# Side-chain replacements in a minibinder against an Alteromonadales response regulator

The target is a DNA-binding response regulator from Alteromonadales.

Target sequence: MLKVAIIEDEKPALDKLTSQLEELNLCTLVYTNSRPVASLTELHDLELDVVFVDINLPQINGVAFAKRLIQDGYSGQLIFTTAYSEFAVDAFDMGATDYLLKPYDTERLALALNRVNHKAVGQQKTTQTLTSKFAGKVSMIEVNHIEAIKLEHGQAIAYTPSQSYPLDFALDDLMHMLPNQFVRVHRDSIANTHRIDTLERWVTGGYLITLQNSRIQVISSRNGAKLLKKILNL

Starting binder sequence: MSTYNLGSVAMITNPDGDTISIYVGRDLDDPNPDRYVLVARNESDPDAEFEVVAASTDKKEIAAAIEEARARILQ

In silico complex, binder last:
Amino acid sequence: MLKVAIIEDEKPALDKLTSQLEELNLCTLVYTNSRPVASLTELHDLELDVVFVDINLPQINGVAFAKRLIQDGYSGQLIFTTAYSEFAVDAFDMGATDYLLKPYDTERLALALNRVNHKAVGQQKTTQTLTSKFAGKVSMIEVNHIEAIKLEHGQAIAYTPSQSYPLDFALDDLMHMLPNQFVRVHRDSIANTHRIDTLERWVTGGYLITLQNSRIQVISSRNGAKLLKKILNL
Amino acid sequence: MSTYNLGSVAMITNPDGDTISIYVGRDLDDPNPDRYVLVARNESDPDAEFEVVAASTDKKEIAAAIEEARARILQ
Repeated sequence: MLKVAIIEDEKPALDKLTSQLEELNLCTLVYTNSRPVASLTELHDLELDVVFVDINLPQINGVAFAKRLIQDGYSGQLIFTTAYSEFAVDAFDMGATDYLLKPYDTERLALALNRVNHKAVGQQKTTQTLTSKFAGKVSMIEVNHIEAIKLEHGQAIAYTPSQSYPLDFALDDLMHMLPNQFVRVHRDSIANTHRIDTLERWVTGGYLITLQNSRIQVISSRNGAKLLKKILNL
Repeated sequence: MSTYNLGSVAMITNPDGDTISIYVGRDLDDPNPDRYVLVARNESDPDAEFEVVAASTDKKEIAAAIEEARARILQ
């Protein structure tokens, strides 16, 4: 379950958010504090997935507090809560996972927590990089260079013209992160439709898909073939 | 179709029971790197596309457009 902290100086707001989080039962509330400056040292030692930050805090603006928390090494996600729309752009520029305009109900809060779980960092980006972590090495992969992603031995492998990269994401999660040109063509495969070289009918009723530069071949299911035909106007 | 980098701002149930999302972001096809967009999408309609509600280089205009959009959705 997600480990959550709340930084909120108004008791009624803190109590409401606490009650909503308990109702959802999607996270464990491990820390609350009404004093943002004091919380910076205490949060440092906690292993948190999400910090909820009210923008109107005493002594320090919630956006400034969040910047300081990140500077001090916080690597989890941030959700802002506020009655004010004025900081939405600032939150976006900072890469906040979500921005909760009050009043928000428990359903809205559930969606924000689901974004934390699915690594939807509060942005929909169609030209992105993905990270690959393998054997202590971190590689940055430009999404537009990915030609196909195949599940091999339980792990997603991204294929580019030059090499392959293991990914720490499930294919379902990748479909939520990737631009629209990526199509789930089989339960074990995703193809970049902008990088397809050829489609050939396959004995299973799908397509044999050959990618332009990597020359990787992917076999679609019948349902994947229907999706490809629709997207490619075949 | 435009390519967007979007961050969620609001999700509102309109009087018809549909869920409408409001996003702030950037249109990656826009040659002006300082312009923000405000877009909305009816999440209850699987065929819905993003609708541009406002575009501005001014953060205050985007904030005002957020409030205007929220008010219109709740009507």

All structures and binding outcomes described here come from computation, and none has been measured.

## Round 1: Y36W and I66R

Replacing binder Tyr36 in strand 3 and Ile66 in the helix gives a variant that scores far below the starting design. Originally, Tyr36 lies against target Val89, Phe92 and Asp93 and hydrogen-bonds to Asp93, while Ile66 rests on target Ser85. The variant cannot be placed reliably, so its contacts are unknown. Either the larger ring or the long, charged arginine could be responsible.

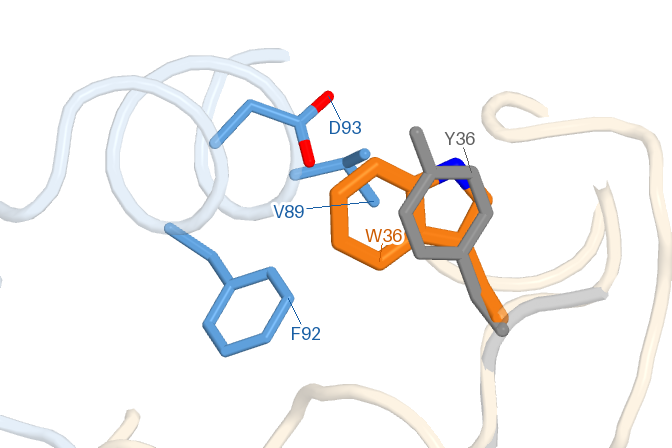
Y36W near target Val89, Phe92 and Asp93, with the variant laid onto the earlier pose and the old side chain gray, the new one orange and target residues blue. The close-ups each come from a single predicted structure, whose polar contacts are dashed; the description keeps to bonds found in a majority of the models.

## Round 2: N5S and V9W

These two replacements in strand 1 come out behind in the prediction. Serine keeps only a trace of Asn5's contact with target Phe92. Val9 sits against target Ala88 and Leu101, whereas tryptophan merely grazes target Asp98, Tyr99, Leu100 and Arg108 as the binder moves. The indole may be too bulky here, though its effect is not isolated.

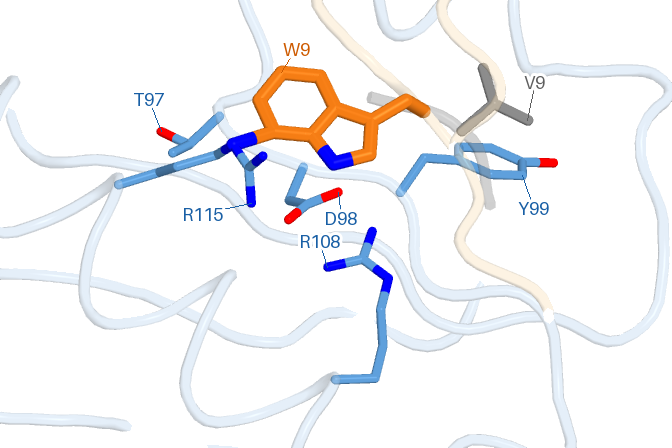
V9W near target Asp98, Tyr99 and Arg108, with the old binder laid onto the new pose.

## Round 3: S8P and T57V

Proline in strand 1 and valine in a loop are together computed to be favorable, and this variant becomes the parent, the design on which further replacements are made. Ser8's hydrogen bonds to target Arg108 and Arg115 give way to proline contacts with target Asp98 and Arg115, and the binder repositions. Neither residue at 57 engages the target consistently. The serine's hydrogen bonds appear dispensable, but the gain belongs to the pair.

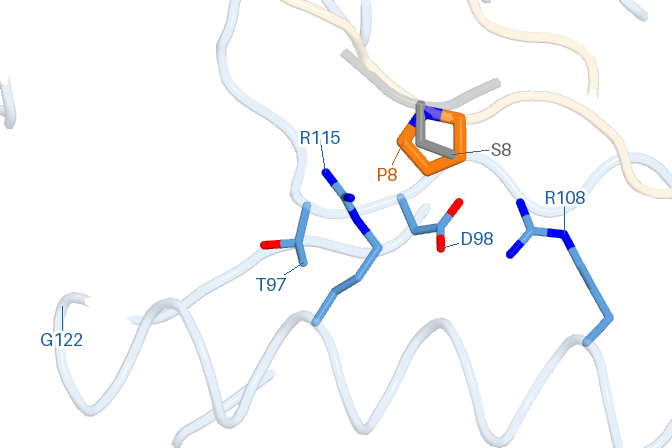
S8P near target Asp98, Arg108 and Arg115.

## Round 4: Y36F

Removing the hydroxyl from binder Tyr36 yields a design predicted to bind more weakly than the parent. Phenylalanine still meets target Val89 and Asp93, but loses the hydrogen bond to Asp93 and the contact with target Phe92. This lone replacement suggests that the hydroxyl helps anchor the ring.

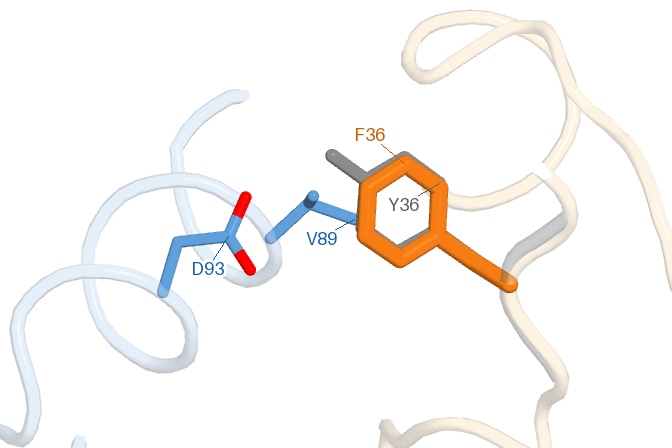
Y36F beside target Val89 and Asp93, with the old binder laid onto the new pose.

## Round 5: L6K

Lysine at position 6 of strand 1 is predicted to be severely damaging. Leu6 only brushes target Phe92, while lysine makes fuller contact with Phe92 and target Gly95. However, the binder moves, and its Pro8 loses target Asp98 and Arg115. New contacts from binder Met1 do not compensate. Leucine may matter for seating the strand more than for touching the target.

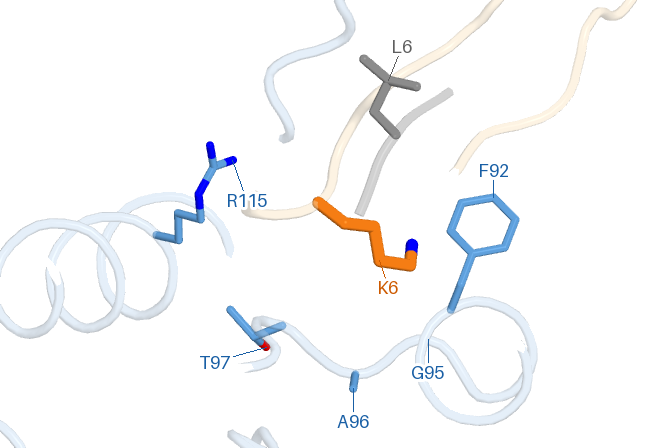
L6K near target Phe92 and Gly95, with the old binder laid onto the new pose.

## Round 6: N5D and L6E

With two neighboring acids in strand 1, the variant falls far behind in the prediction. The parent's Asn5 and Leu6 both lie by target Phe92, the leucine only marginally, and no dependable binding arrangement emerges for the variant. The loss fits round 5 in suggesting that position 6 takes charge poorly, although Asp5 may contribute.

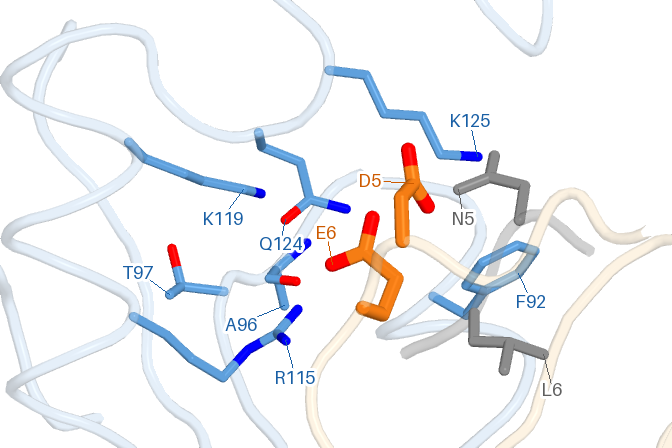
N5D and L6E near target Phe92, with the variant laid onto the earlier pose.

## Round 7: P8E

Glutamate in place of binder Pro8 is predicted to bind more tightly, making this the new parent. The proline's contact with target Asp98 disappears, but glutamate stays against target Arg115 and forms a salt bridge with it. Charge pairing is a plausible source of the gain. The binder also resettles, bringing its Met1 onto target Leu130, Val143 and Met177, which may help too.

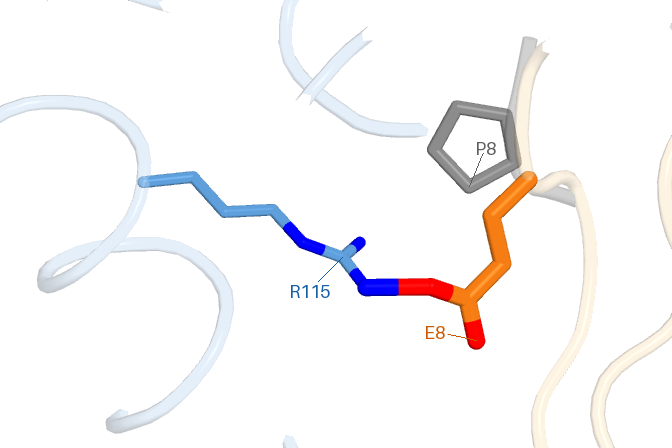
P8E beside target Arg115, with the old binder laid onto the new pose.

## Round 8: T3V and L28F

This pair of loop replacements is computed to be strongly unfavorable. Thr3 skims target Thr126, Thr127 and Gln128, whereas valine settles against target Leu130, Phe169 and Met177. Leu28's faint contact with Thr126 has no lasting counterpart in phenylalanine. As the binder moves, its Met1 loses target Gln128, Leu130 and Val143, so the valine may simply displace an existing hydrophobic contact.

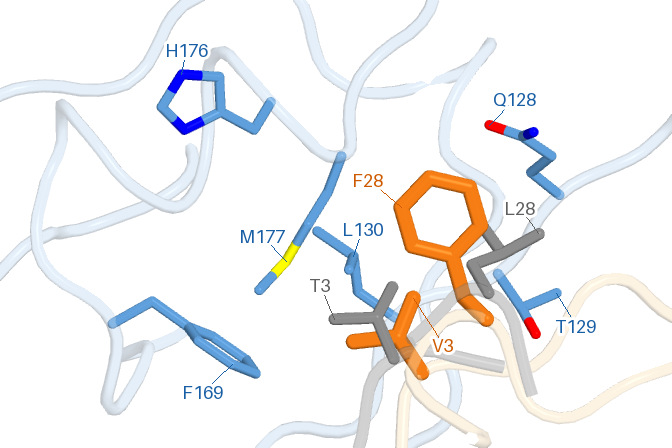
T3V and L28F with target Gln128, Leu130, Phe169 and Met177, the old binder laid onto the new pose.

## Round 9: G7L and A10S

The variant with these two strand 1 replacements scores above the parent and takes its place. Gly7 hardly reaches target Phe92 and Gln124, but leucine nestles among target Ala91, Phe92, Asp98 and Tyr99. Position 10 stays at the fringe of target Leu101 as either alanine or serine, and binder Ala63 loses its backbone hydrogen bond to target Ser85. Filling a largely hydrophobic space that glycine leaves empty is the likeliest benefit, though leucine is not tested alone.

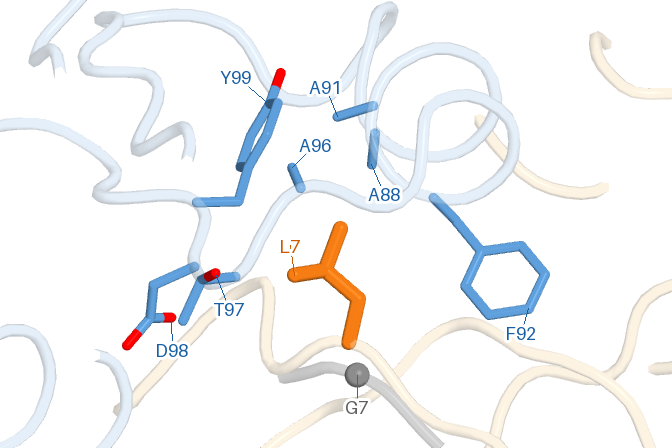
G7L among target Ala91, Phe92, Asp98 and Tyr99, with the old binder laid onto the new pose.

## Round 10: L6I and S21N

Isoleucine in strand 1 and asparagine in strand 2 together score below the parent. The binder changes position, and residue 6 trades a slight contact with target Phe92 for one with target Met140. Asparagine loses Ser21's tenuous contact with target Lys230. These small differences do not clearly explain the result, but they caution against assuming that any hydrophobic residue can stand in for Leu6.

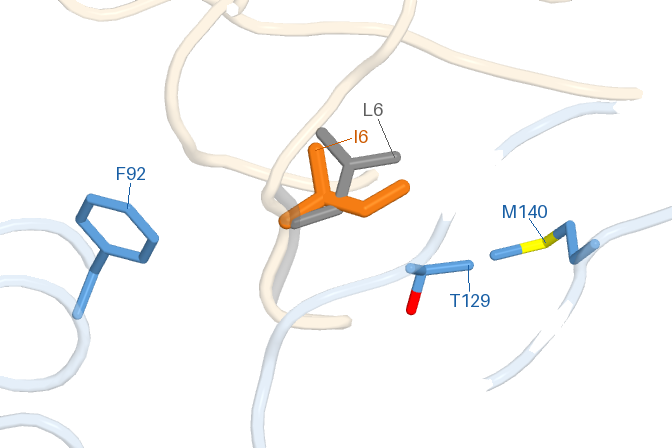
L6I near target Phe92 and Met140, with the old binder laid onto the new pose.

## Round 11: A63L and R70K

Two replacements in the binder's helix leave it far behind the parent in the prediction. Leucine keeps Ala63's contact with target Glu86 and adds target Val89. Arg70 lies against target Leu101, while the shorter lysine only grazes Leu101 and target Ser85. The binder is displaced, which could reflect crowding by leucine, the loss of arginine's reach, or both.

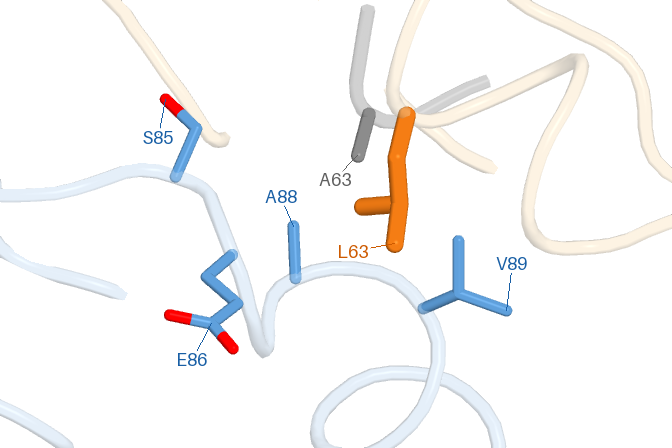
A63L near target Ser85, Glu86, Ala88 and Val89.

## Round 12: F50L

Leucine at this loop position is predicted to be tolerated, scoring about level with the parent, which is retained. Phe50 touches target Leu234, whereas leucine lies against target Met140 and forms a hydrogen bond with it through their backbones. Binder Asp47 gains a hydrogen bond to target Ser162. The loop seems to have alternative contacts of similar value.

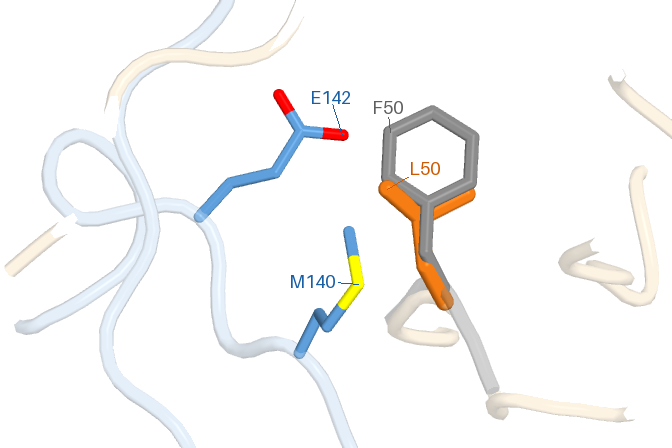
F50L near target Met140 and Glu142, with the old binder laid onto the new pose.

## Round 13: E8P and E49G

Restoring proline in strand 1 while placing glycine in a loop is computed to be roughly neutral, and the parent stays. Glu8 lies against target Arg108 and forms a salt bridge with target Arg115. Proline gives up the bridge, but touches Arg115 and target Asp98 and gains a main-chain hydrogen bond with target Tyr99. Glycine drops Glu49's weak contact with target Arg201.

The binder also moves, so that its Leu7 gains target Ala96 and its Met11 gains target Leu111, while its Val24 loses target Phe92. Glutamate's advantage in round 7 may therefore depend on context, or be offset here by E49G.

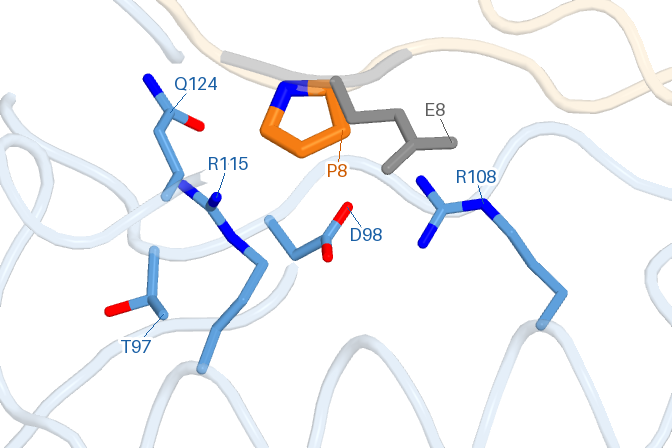
E8P near target Asp98, Arg108 and Arg115, with the old binder laid onto the new pose.

## Round 14: L7A and I66A

Trimming Leu7 in strand 1 and Ile66 in the helix gives a binder predicted to bind much more weakly. Ala7 retains target Phe92 but no longer reaches target Ala91, Asp98 or Tyr99, and Ala66 keeps little of the contact with target Ser85. This agrees with the reading of round 9, although both truncations remove nonpolar surface and either could dominate.

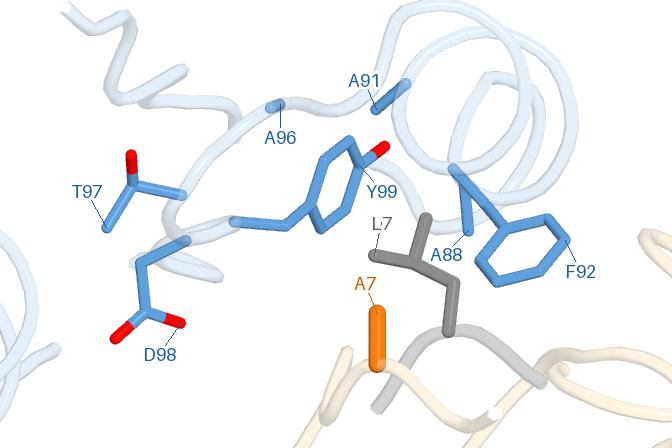
L7A among target Ala91, Phe92, Asp98 and Tyr99.

## Round 15: N5D and A63V

Aspartate in strand 1 with valine in the helix makes little difference to the prediction, and neither is carried forward. Position 5 still meets target Phe92, and position 63 still meets target Glu86. The binder adjusts, and its Tyr4 gains a backbone hydrogen bond with target Thr126. Tolerance of Asp5 points toward L6E as the problem in round 6, though the parents differ.

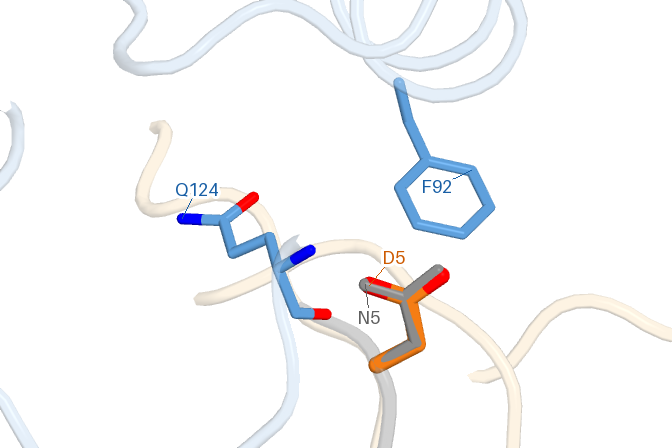
N5D near target Phe92 and Gln124, with the old binder laid onto the new pose.

## Round 16: M11W and R41Q

These replacements, in strands 1 and 3, are predicted to be damaging. Tryptophan extends Met11's contact with target Arg108 to target Glu107 and Leu111, and the binder moves. Arg41 lies against target Lys229, despite their like charges, and hydrogen-bonds to the backbone of target Leu234. Glutamine holds neither contact. Relieving the charge repulsion may not repay that loss, or the indole may fit poorly.

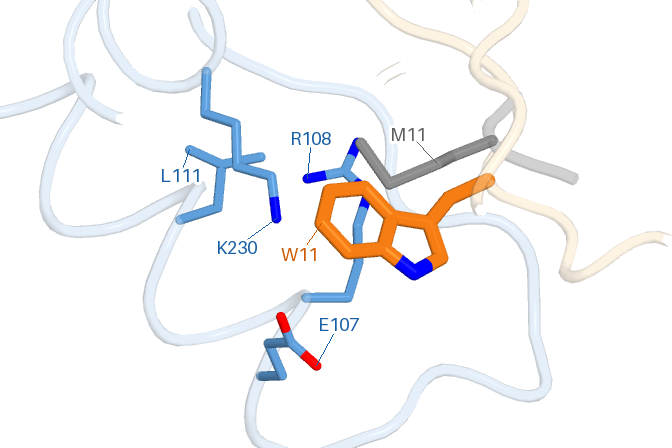
M11W near target Glu107, Arg108 and Leu111.

## Round 17: R41H and I66S

With histidine in strand 3 and serine in the helix, the variant scores far below the parent. Histidine loses Arg41's contacts with target Lys229 and Leu234, and serine loses Ile66's contact with target Ser85. Neither finds a stable partner on the target. Both positions may need the reach of their original side chains, but their shares of the loss cannot be separated.

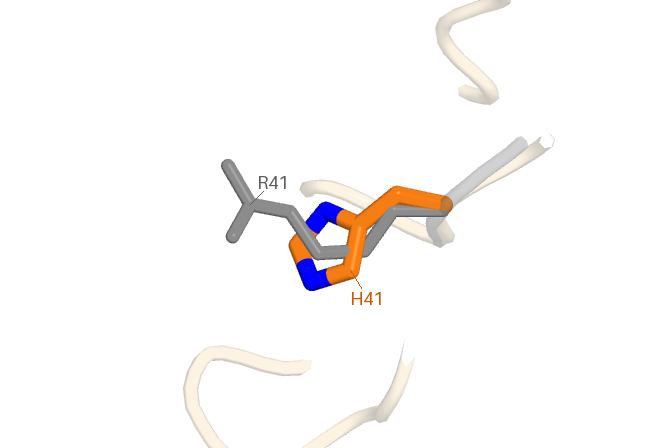
R41H, with the old binder laid onto the new pose and no target residue close enough to be drawn.

## Round 18: G25Y and I62K

Tyrosine in strand 2 combined with lysine in the helix is computed to be highly unfavorable. In the parent, Gly25 lies just within reach of target Phe92, and Ile62 rests on target Val89. The variant's placement is too uncertain to assign contacts. A large ring may not fit where glycine sits, and lysine would put a charge against a nonpolar surface.

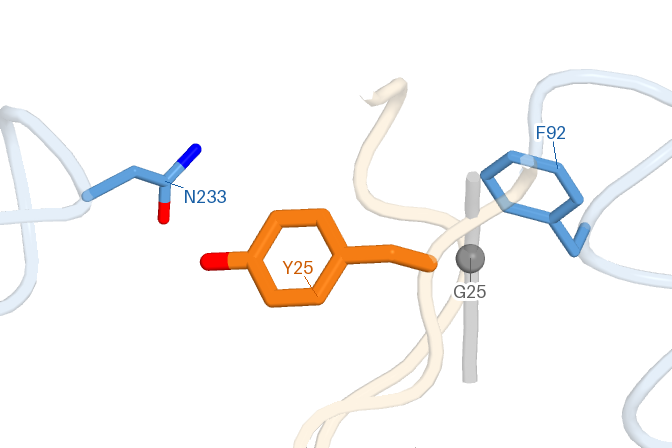
G25Y near target Phe92 and Asn233, with the variant laid onto the earlier pose.

## The design carrying G7L, S8E, A10S and T57V

The best design overall is the variant from round 9, which accumulates the replacements of rounds 3, 7 and 9. It scores far above the starting design, and its interface is predicted with confidence.

Final binder sequence: MSTYNLLEVSMITNPDGDTISIYVGRDLDDPNPDRYVLVARNESDPDAEFEVVAASVDKKEIAAAIEEARARILQ

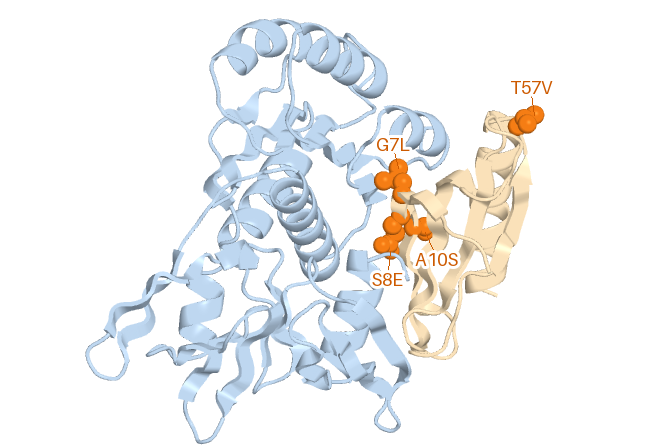
The whole final complex, with the target pale blue, the binder pale orange and the side chains that differ from the start shown as orange spheres.

## What the predictions favor against this target

The modelled interface centers on the target helix bearing Ala88, Val89 and Phe92, and on the nearby strand bearing Asp98, Tyr99 and Leu101. The predictions favor aliphatic side chains here: binder Leu7 between Phe92 and Tyr99, Val9 against Ala88 and Tyr99, Ile62 on Val89, and Ile66 on Ser85. Their support comes from paired replacements. Binder Asn5, Val24 and Arg26 add further cover over Phe92.

Polar groups line this patch. Tyrosine is preferred to phenylalanine at binder position 36, probably for its hydrogen bond to target Asp93. Glutamate at 8 pairs with target Arg115, although proline is a workable alternative. Long arginines are worth keeping at 41, by target Lys229 and Leu234, and at 70, by target Leu101. The model also shows salt bridges, untested by replacement, from binder Lys59 to target Asp90 and Asp93, from binder Glu43 to target Lys230, and from binder Asp47 to target Arg201.

The predictions argue against replacing binder Leu6, especially with a charged residue. With less certainty, since these changes come in pairs, they disfavor large aromatics at binder positions 9, 11, 25 and 36, lysine at 62, and arginine, alanine or serine at 66. Positions 5 and 50 allow some variation, and 63 accepts alanine or valine. Extra contact is a poor guide by itself, since several variants that gain it also move the binder and score lower.